User: The target is a CheX-like chemotaxis phosphatase domain protein from the Bacillus cereus group, and the binder is a 64-residue minibinder.

Target: MRADYINAILNSSRQTVQTLFGVEPEKKEMYVTDILETPYSHILHFQLDGELFGVFAISFPEEVAIEMCKKMTGGMVETLDDMGLSALEESGNMIKGGIVNSLGEWNSDIPMVLLLNKNELALLPTQTLVIEAESEIGPMQFHISVHSMN

Starting binder: GYVRLGGSRTIPDGETVNVAAPIPKSTSKRDVNRIKELLAQALDNAEDENKVMELMLEILDVLA

Structure prediction before any mutation:
Amino acid sequence: MRADYINAILNSSRQTVQTLFGVEPEKKEMYVTDILETPYSHILHFQLDGELFGVFAISFPEEVAIEMCKKMTGGMVETLDDMGLSALEESGNMIKGGIVNSLGEWNSDIPMVLLLNKNELALLPTQTLVIEAESEIGPMQFHISVHSMN
Amino acid sequence: GYVRLGGSRTIPDGETVNVAAPIPKSTSKRDVNRIKELLAQALDNAEDENKVMELMLEILDVLA
């Protein structure tokens, strides 16, 4: 894994998170691990394909998911009902758009974006860089397991 | 399964840089020592975020 495309992904996703939710995630810890996992209940999961391939994920607890949903709907939705979950899925599509745009130097796309629960995450051995962050709406993790063909 | 190696350093701006590597308990003593060296180097370079990330990514190569 290389810092150049990792920074492109992280900087774009943080900027989109700020635009959508009005929050600035502050990095608290960087760690590396050989397994993709999270302590948090909800995951926006991005599958990359092309020159860059693998997984990027943003994970957060339920209370953060509810606050994200409120921000997306102007406060009209206060629970993770069908409308709230749809708002979170749309936020994933917007974050995807920002990332793909930032990867102009690499011929890569994100063909699949999913909103998962923690128990739906496949715990496969994979090299992962993790950023633990804190924001105005609570904690979140950014998970990078993205590799270059070159 | 895992043992957590890591450390922290406060830089002049008052920001604290925290780095870690949860590694399998089966990891060889040679590889454990190399990871500890890379963590120490990351903290010695705590003011350079790109250098910290590069050193942390070298730890993943040790774990591979």

Where do they meet?

Advisor: The binder's second strand pairs with the target strand around Met30 and Val32. Its second helix lies against that strand, the target's N-terminal helix and the region around Gln127. All structures and outcomes here come from computation, with nothing measured experimentally.

User: What does Met56Asn do to the starting binder? Met56 packs against the target's Met30, Tyr31 and Val32.

Advisor: It brings a large predicted loss, and the complex can no longer be modelled with confidence. A short, polar side chain probably cannot cover this hydrophobic patch. The starting design remains the current lead.

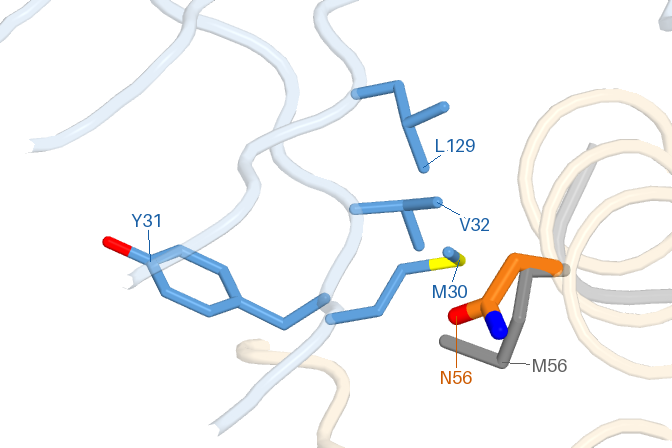
Met56Asn near target Met30, Tyr31 and Val32, with the old side chain gray, the new one orange and target residues blue. Here and below, any dashes link polar atoms that lie close in one sampled model; only those that persist from model to model count as bonds in the text.

User: And Ile11Leu + Met53Ile? Ile11 has no steady target contact, while Met53 touches the target's Ala3, Ile6, Asn7, Met30 and Leu129.

Advisor: Predicted affinity increases, making this variant the current lead. Leu11 also lacks steady contact, and Ile53 keeps Ala3, Ile6 and Met30. The binder's Asn50 now packs on Ala3, Val52 meets Met30, and Glu54 hydrogen-bonds to Arg2's backbone. Compact isoleucine may let the helix settle better, though neither mutation is tested alone.

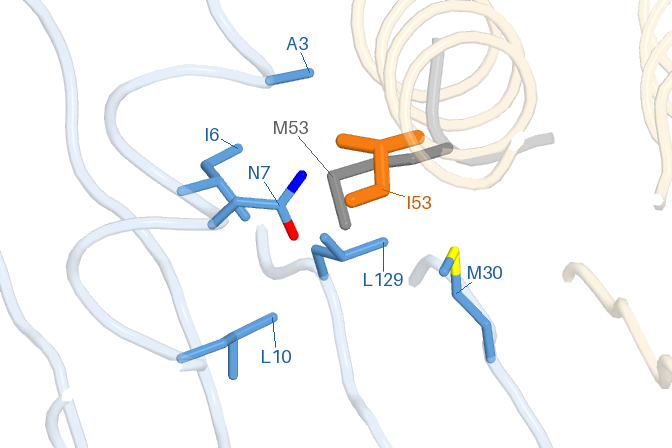
Met53Ile beside target Ala3, Ile6, Asn7 and Met30.

User: Binder Glu54 rests against the target's Arg2 and Ala3 and hydrogen-bonds to their backbone. What about Glu54Ala?

Advisor: The modelled interaction gets weaker. Alanine only grazes Ala3, and although binder Asn50 gains a hydrogen bond to Asp4, Tyr2 loses its own to Asp34. Glutamate probably suits the free backbone NH groups at the start of the target helix.

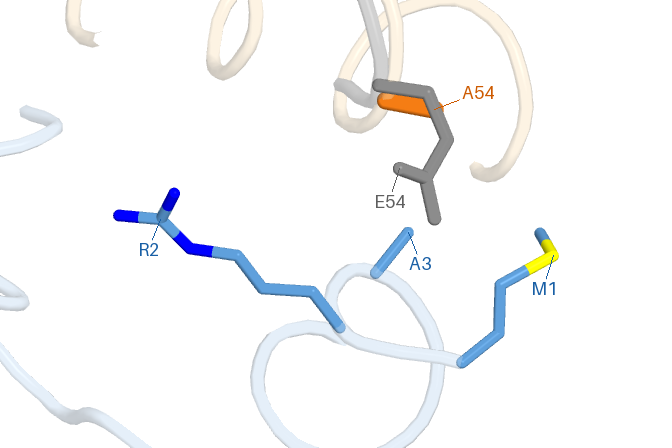
Glu54Ala beside target Met1, Arg2 and Ala3.

User: How does Leu60Tyr fare? Leu60 sits against the target's Val32, Thr33, Gln127 and Thr128.

Advisor: It is predicted to bind far worse. Tyrosine keeps those partners, adds Met1, and hydrogen-bonds to the Thr33 and Thr128 backbone. However, binder Asn50 leaves Ala3 and Glu54 leaves Arg2, suggesting that the bulky ring shifts the helix.

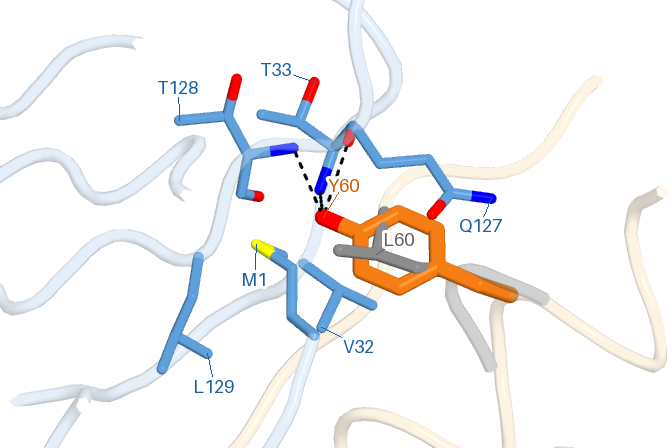
Leu60Tyr among target Val32, Thr33, Gln127 and Thr128.

User: What about Asn18Lys + Ala20Gly? Asn18 touches the target's Glu29 and hydrogen-bonds to Lys28's backbone. Both binder residues pair backbone to backbone with Met30, and Ala20 also with Val32.

Advisor: Predicted affinity is about the same, so the current lead stays. Lys18 trades the Lys28 bond for a salt bridge with Glu29. The strand pairing survives, probably because it relies on main-chain atoms.

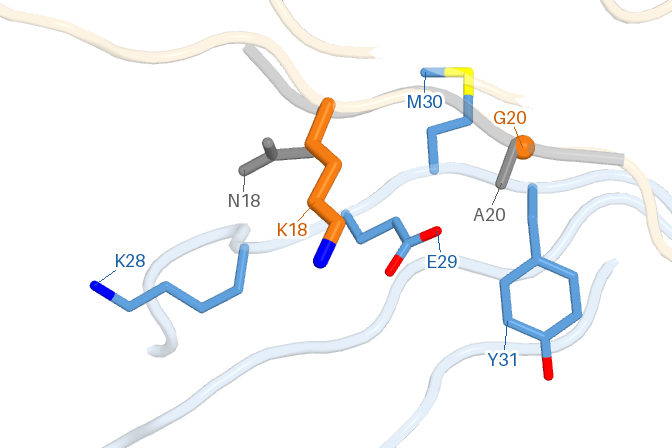
Asn18Lys + Ala20Gly along target Lys28, Glu29, Met30 and Tyr31.

User: Binder Glu49 forms a salt bridge with target Lys27. What happens with Glu49Asp?

Advisor: The modelled interaction is essentially unchanged, and the mutation is not kept. Aspartate makes the same bridge, with the flexible lysine presumably accommodating its shorter reach.

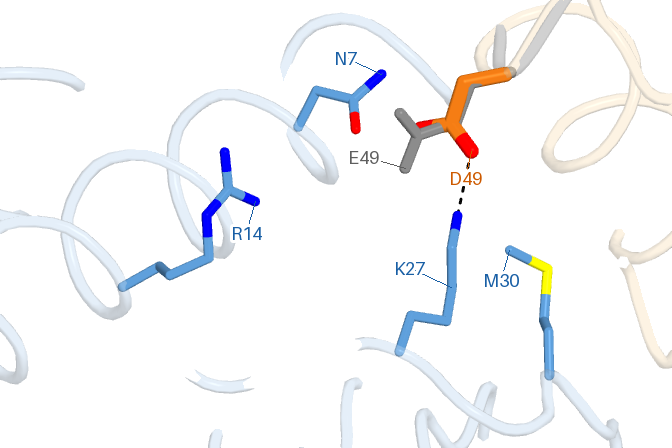
Glu49Asp near target Lys27.

User: And Leu57Gln, where the leucine packs against the target's Arg2 and Ile6?

Advisor: This variant is expected to be a weaker binder. Glutamine touches the same residues, but its polar amide is probably a poorer match for Ile6 and the aliphatic stem of Arg2.

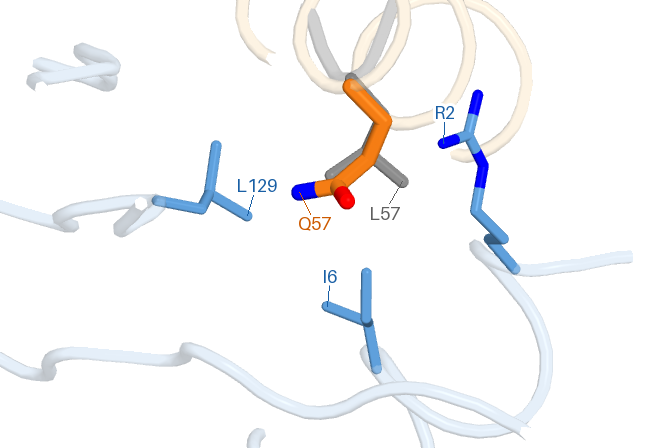
Leu57Gln beside target Arg2, Ile6 and Leu129.

User: What about Ala20Met + Leu60Gln? Ala20 pairs with the target's Met30 and Val32, and Leu60 contacts Val32, Thr33, Gln127 and Thr128.

Advisor: Predicted affinity decreases sharply. Met20 keeps the pairing and adds Tyr31, while Gln60 loses Thr33 and hydrogen-bonds with Gln127 and Thr128. The binder's Pro22 loses Tyr31, and Arg4 loses its salt bridge to Glu29. Crowding at position 20, polarity at 60, or both could be responsible.

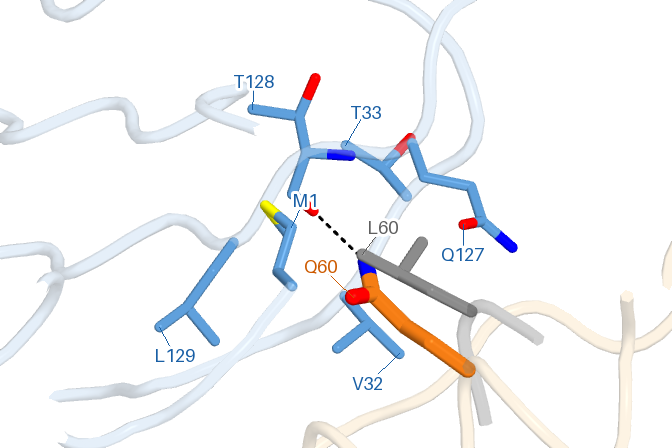
Leu60Gln among target Val32, Thr33, Gln127 and Thr128.

User: What does Arg4Met do, given binder Arg4's salt bridge with target Glu29?

Advisor: The modelled interaction gets much weaker. Methionine makes no steady contact with the target, and having no charge, it cannot replace what appears to be an important electrostatic anchor.

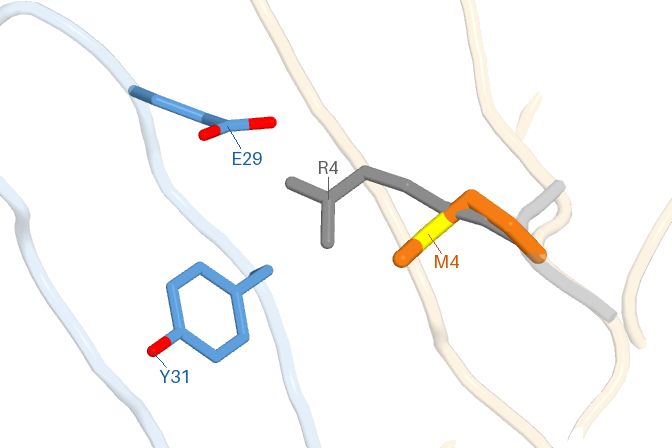
Arg4Met near target Glu29 and Tyr31.

User: How about Asn18Tyr + Ala20Trp? The original residues lie along the target's Lys28, Glu29, Met30 and Val32.

Advisor: The pair gives a large predicted loss. Strand pairing persists, but Tyr18 lacks the Lys28 bond. Trp20 hydrogen-bonds to Glu29 and packs on Tyr31, while binder Pro22 loses Tyr31 and Leu60 loses Thr128. The rings may crowd out their neighbours, though their separate effects are unknown.

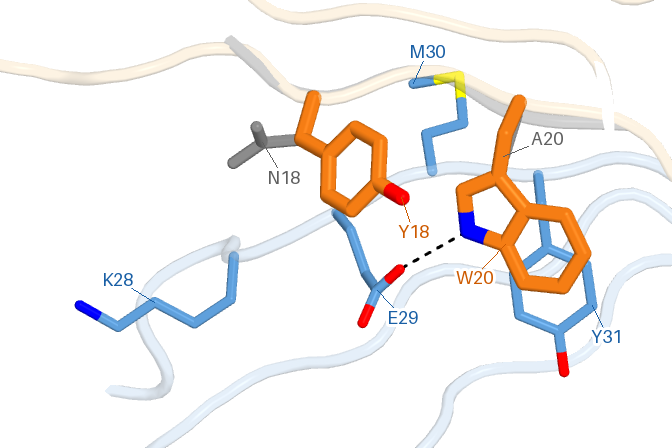
Asn18Tyr + Ala20Trp along target Lys28, Glu29, Met30 and Tyr31.

User: And Arg4Lys + Leu57Glu? Arg4 bridges to the target's Glu29, and Leu57 touches Arg2 and Ile6.

Advisor: The variant is predicted to bind worse, even though Lys4 keeps the bridge and Glu57 retains its neighbours and adds a bridge to Arg2. Placing a charge beside Ile6 may be costly, consistent with Leu57Gln, but lysine could also contribute.

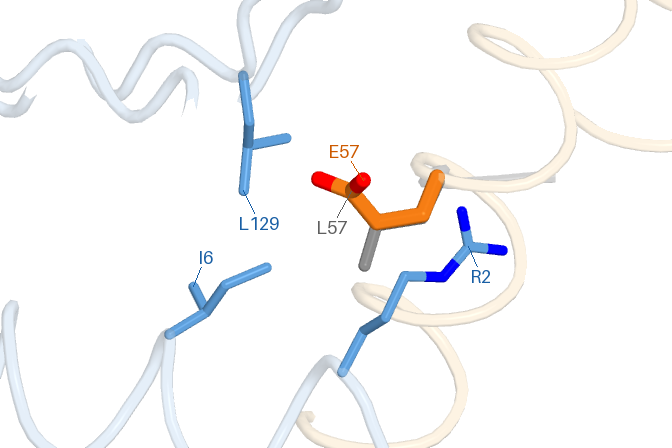
Leu57Glu beside target Arg2, Ile6 and Leu129.

User: What about Arg4Ile + Met56Phe, replacing the partner of target Glu29 and the residue covering Met30, Tyr31 and Val32?

Advisor: A much weaker binder is expected, and no reliable bound arrangement emerges. Removing the charge may be enough, as with Arg4Met, so this says little about phenylalanine itself.

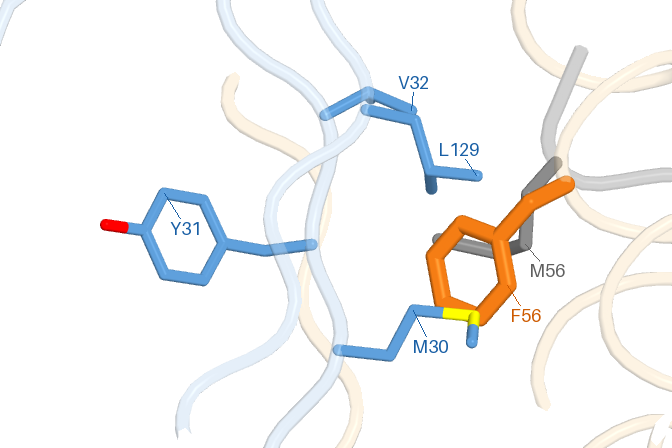
Met56Phe near target Met30, Tyr31 and Val32.

User: What does Asn18His do? Asn18 contacts the target's Lys28, Glu29 and Met30.

Advisor: Predicted affinity holds roughly steady, and the current lead stands. Histidine keeps the Glu29 packing and Met30 pairing but drops the Lys28 hydrogen bond, which therefore seems dispensable.

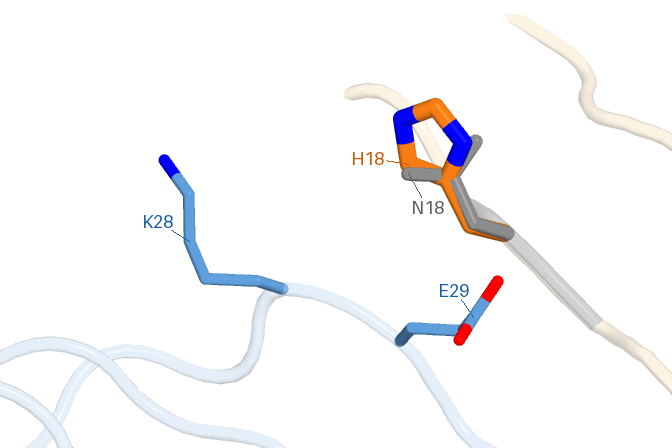
Asn18His beside target Lys28 and Glu29.

User: Binder Pro22 packs against the target's Tyr31 and Thr33. How does Pro22Ile fare?

Advisor: The modelled interaction gets stronger, and this becomes the current lead. Ile22 still packs on Tyr31, and its backbone now hydrogen-bonds with Val32's backbone and with Thr33. Binder Leu63 gains Thr33, while Leu57 loses Ile6. Proline has no backbone NH, so strand-friendly isoleucine probably helps by extending the pairing.

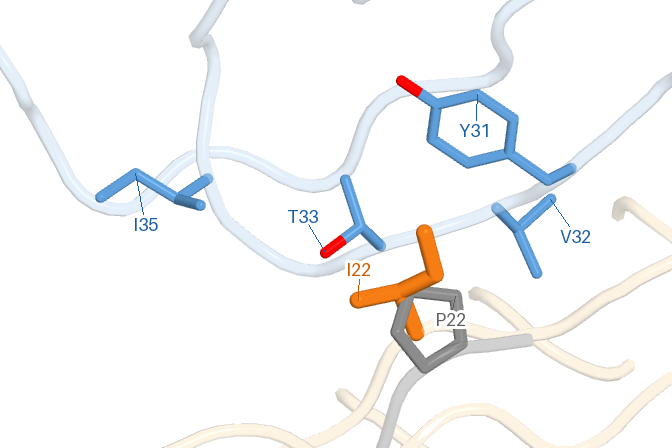
Pro22Ile beside target Tyr31, Val32 and Thr33.

User: And Ala21Val + Leu60Thr? Ala21 just brushes the target's Val32, and Leu60 now packs on Val32, Gln127 and Thr128.

Advisor: This is predicted to bind much worse. Val21 packs against Val32, and Thr60 exchanges Thr128 for Met1. Binder Ile22 loses its Thr33 bond, Ile53 loses Ile6, and Asn50 loses Ala3. Threonine may underfill leucine's space, or valine may disturb the fit.

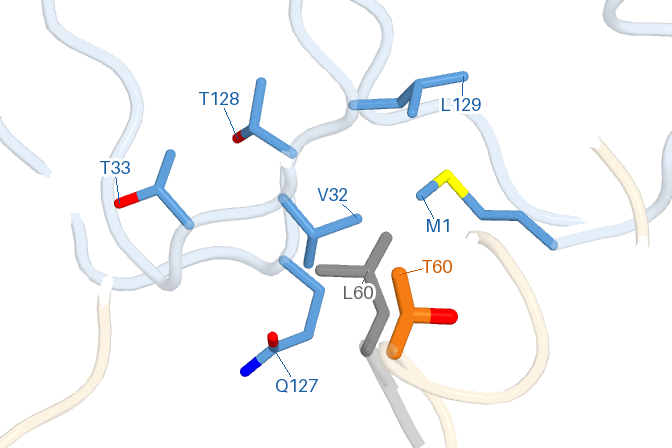
Leu60Thr among target Met1, Val32, Gln127 and Thr128.

User: What about Glu58Gln + Leu60Tyr? Glu58 hardly reaches the target's Arg2, and Leu60 touches Val32, Gln127 and Thr128.

Advisor: Predicted affinity decreases. Gln58 remains peripheral, while Tyr60 adds His147 and a hydrogen bond to Gln127's backbone. Binder Asn50 and Glu54 again lose packing on Ala3 and Arg2, echoing Leu60Tyr alone and pointing to the ring as the likelier cause.

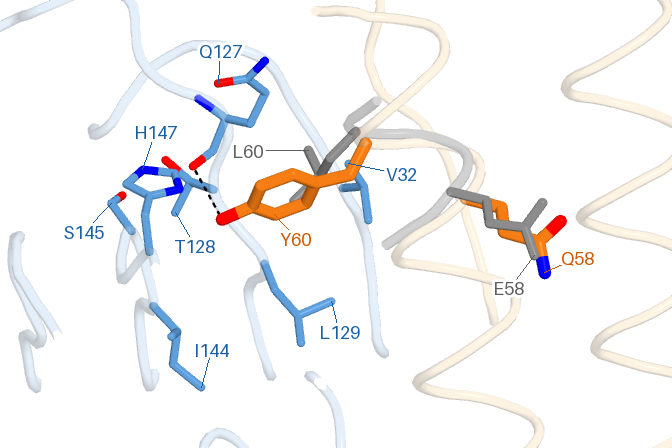
Glu58Gln + Leu60Tyr near target Val32, Gln127, Thr128 and His147.

User: How does Glu49Asn affect the binder, given Glu49's salt bridge to target Lys27?

Advisor: There is no clear predicted gain or loss, so it is not adopted. Asparagine hydrogen-bonds to Lys27 instead, suggesting that a neutral polar partner is sufficient.

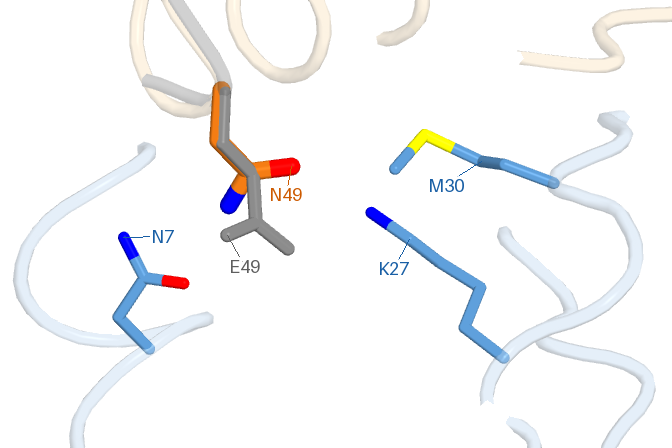
Glu49Asn near target Lys27.

User: And Ala20Gly + Met56Phe? Ala20 pairs with the target's Met30 and Val32, and Met56 covers both along with Tyr31.

Advisor: The modelled interaction gets far weaker. Gly20 keeps the pairing and Phe56 adds Leu129 to methionine's contacts, but binder Ile22 loses its Thr33 bond, and Asn50 and Glu54 lose packing on Ala3 and Arg2. Glycine is tolerated alongside Asn18Lys, so the rigid ring is the stronger suspect, though it is not isolated.

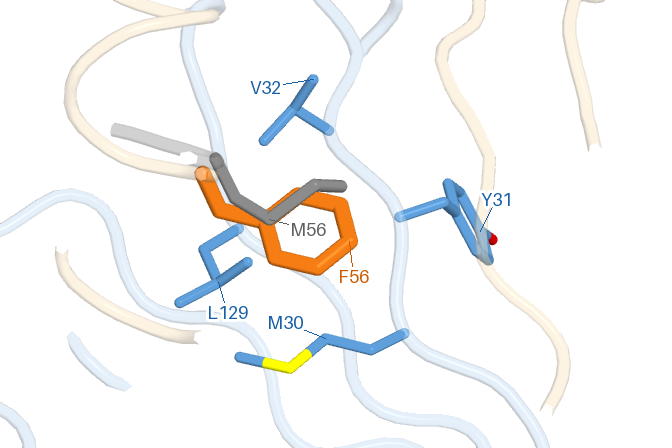
Met56Phe against target Met30, Tyr31, Val32 and Leu129.

User: Which design comes out best overall?

Advisor: The one carrying Ile11Leu + Pro22Ile + Met53Ile. It is predicted to bind far better than the starting design, and its interface is modelled with confidence.

Final binder: GYVRLGGSRTLPDGETVNVAAIIPKSTSKRDVNRIKELLAQALDNAEDENKVIELMLEILDVLA

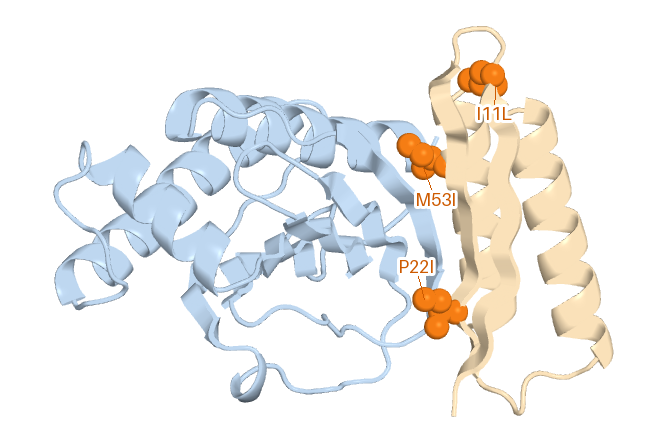
The final complex, with the target pale blue, the binder pale orange and side chains that differ from the start as orange spheres.

User: So what does this target want from a binder?

Advisor: The predictions favor a strand paired with the target's Met30 and Val32 through binder positions 18, 20 and 22, with a small side chain at 20 and isoleucine rather than proline at 22. On the helix, they favor aliphatic packing: Ile53 against the target's Ala3, Ile6 and Met30, Met56 over Met30 to Val32, Leu57 by Arg2, and Leu60 between Val32 and Thr128.

They also favor keeping binder Arg4 opposite Glu29 and Glu54 at the start of the target's first helix. Positions 18 and 49 accept several polar side chains with little predicted change.

The changes to avoid are losing the positive charge at 4, placing polar residues at 56, 57 or 60, and adding aromatic bulk at 60 and probably at 20 and 56. Extra local contacts often come with a predicted loss when existing ones slip elsewhere.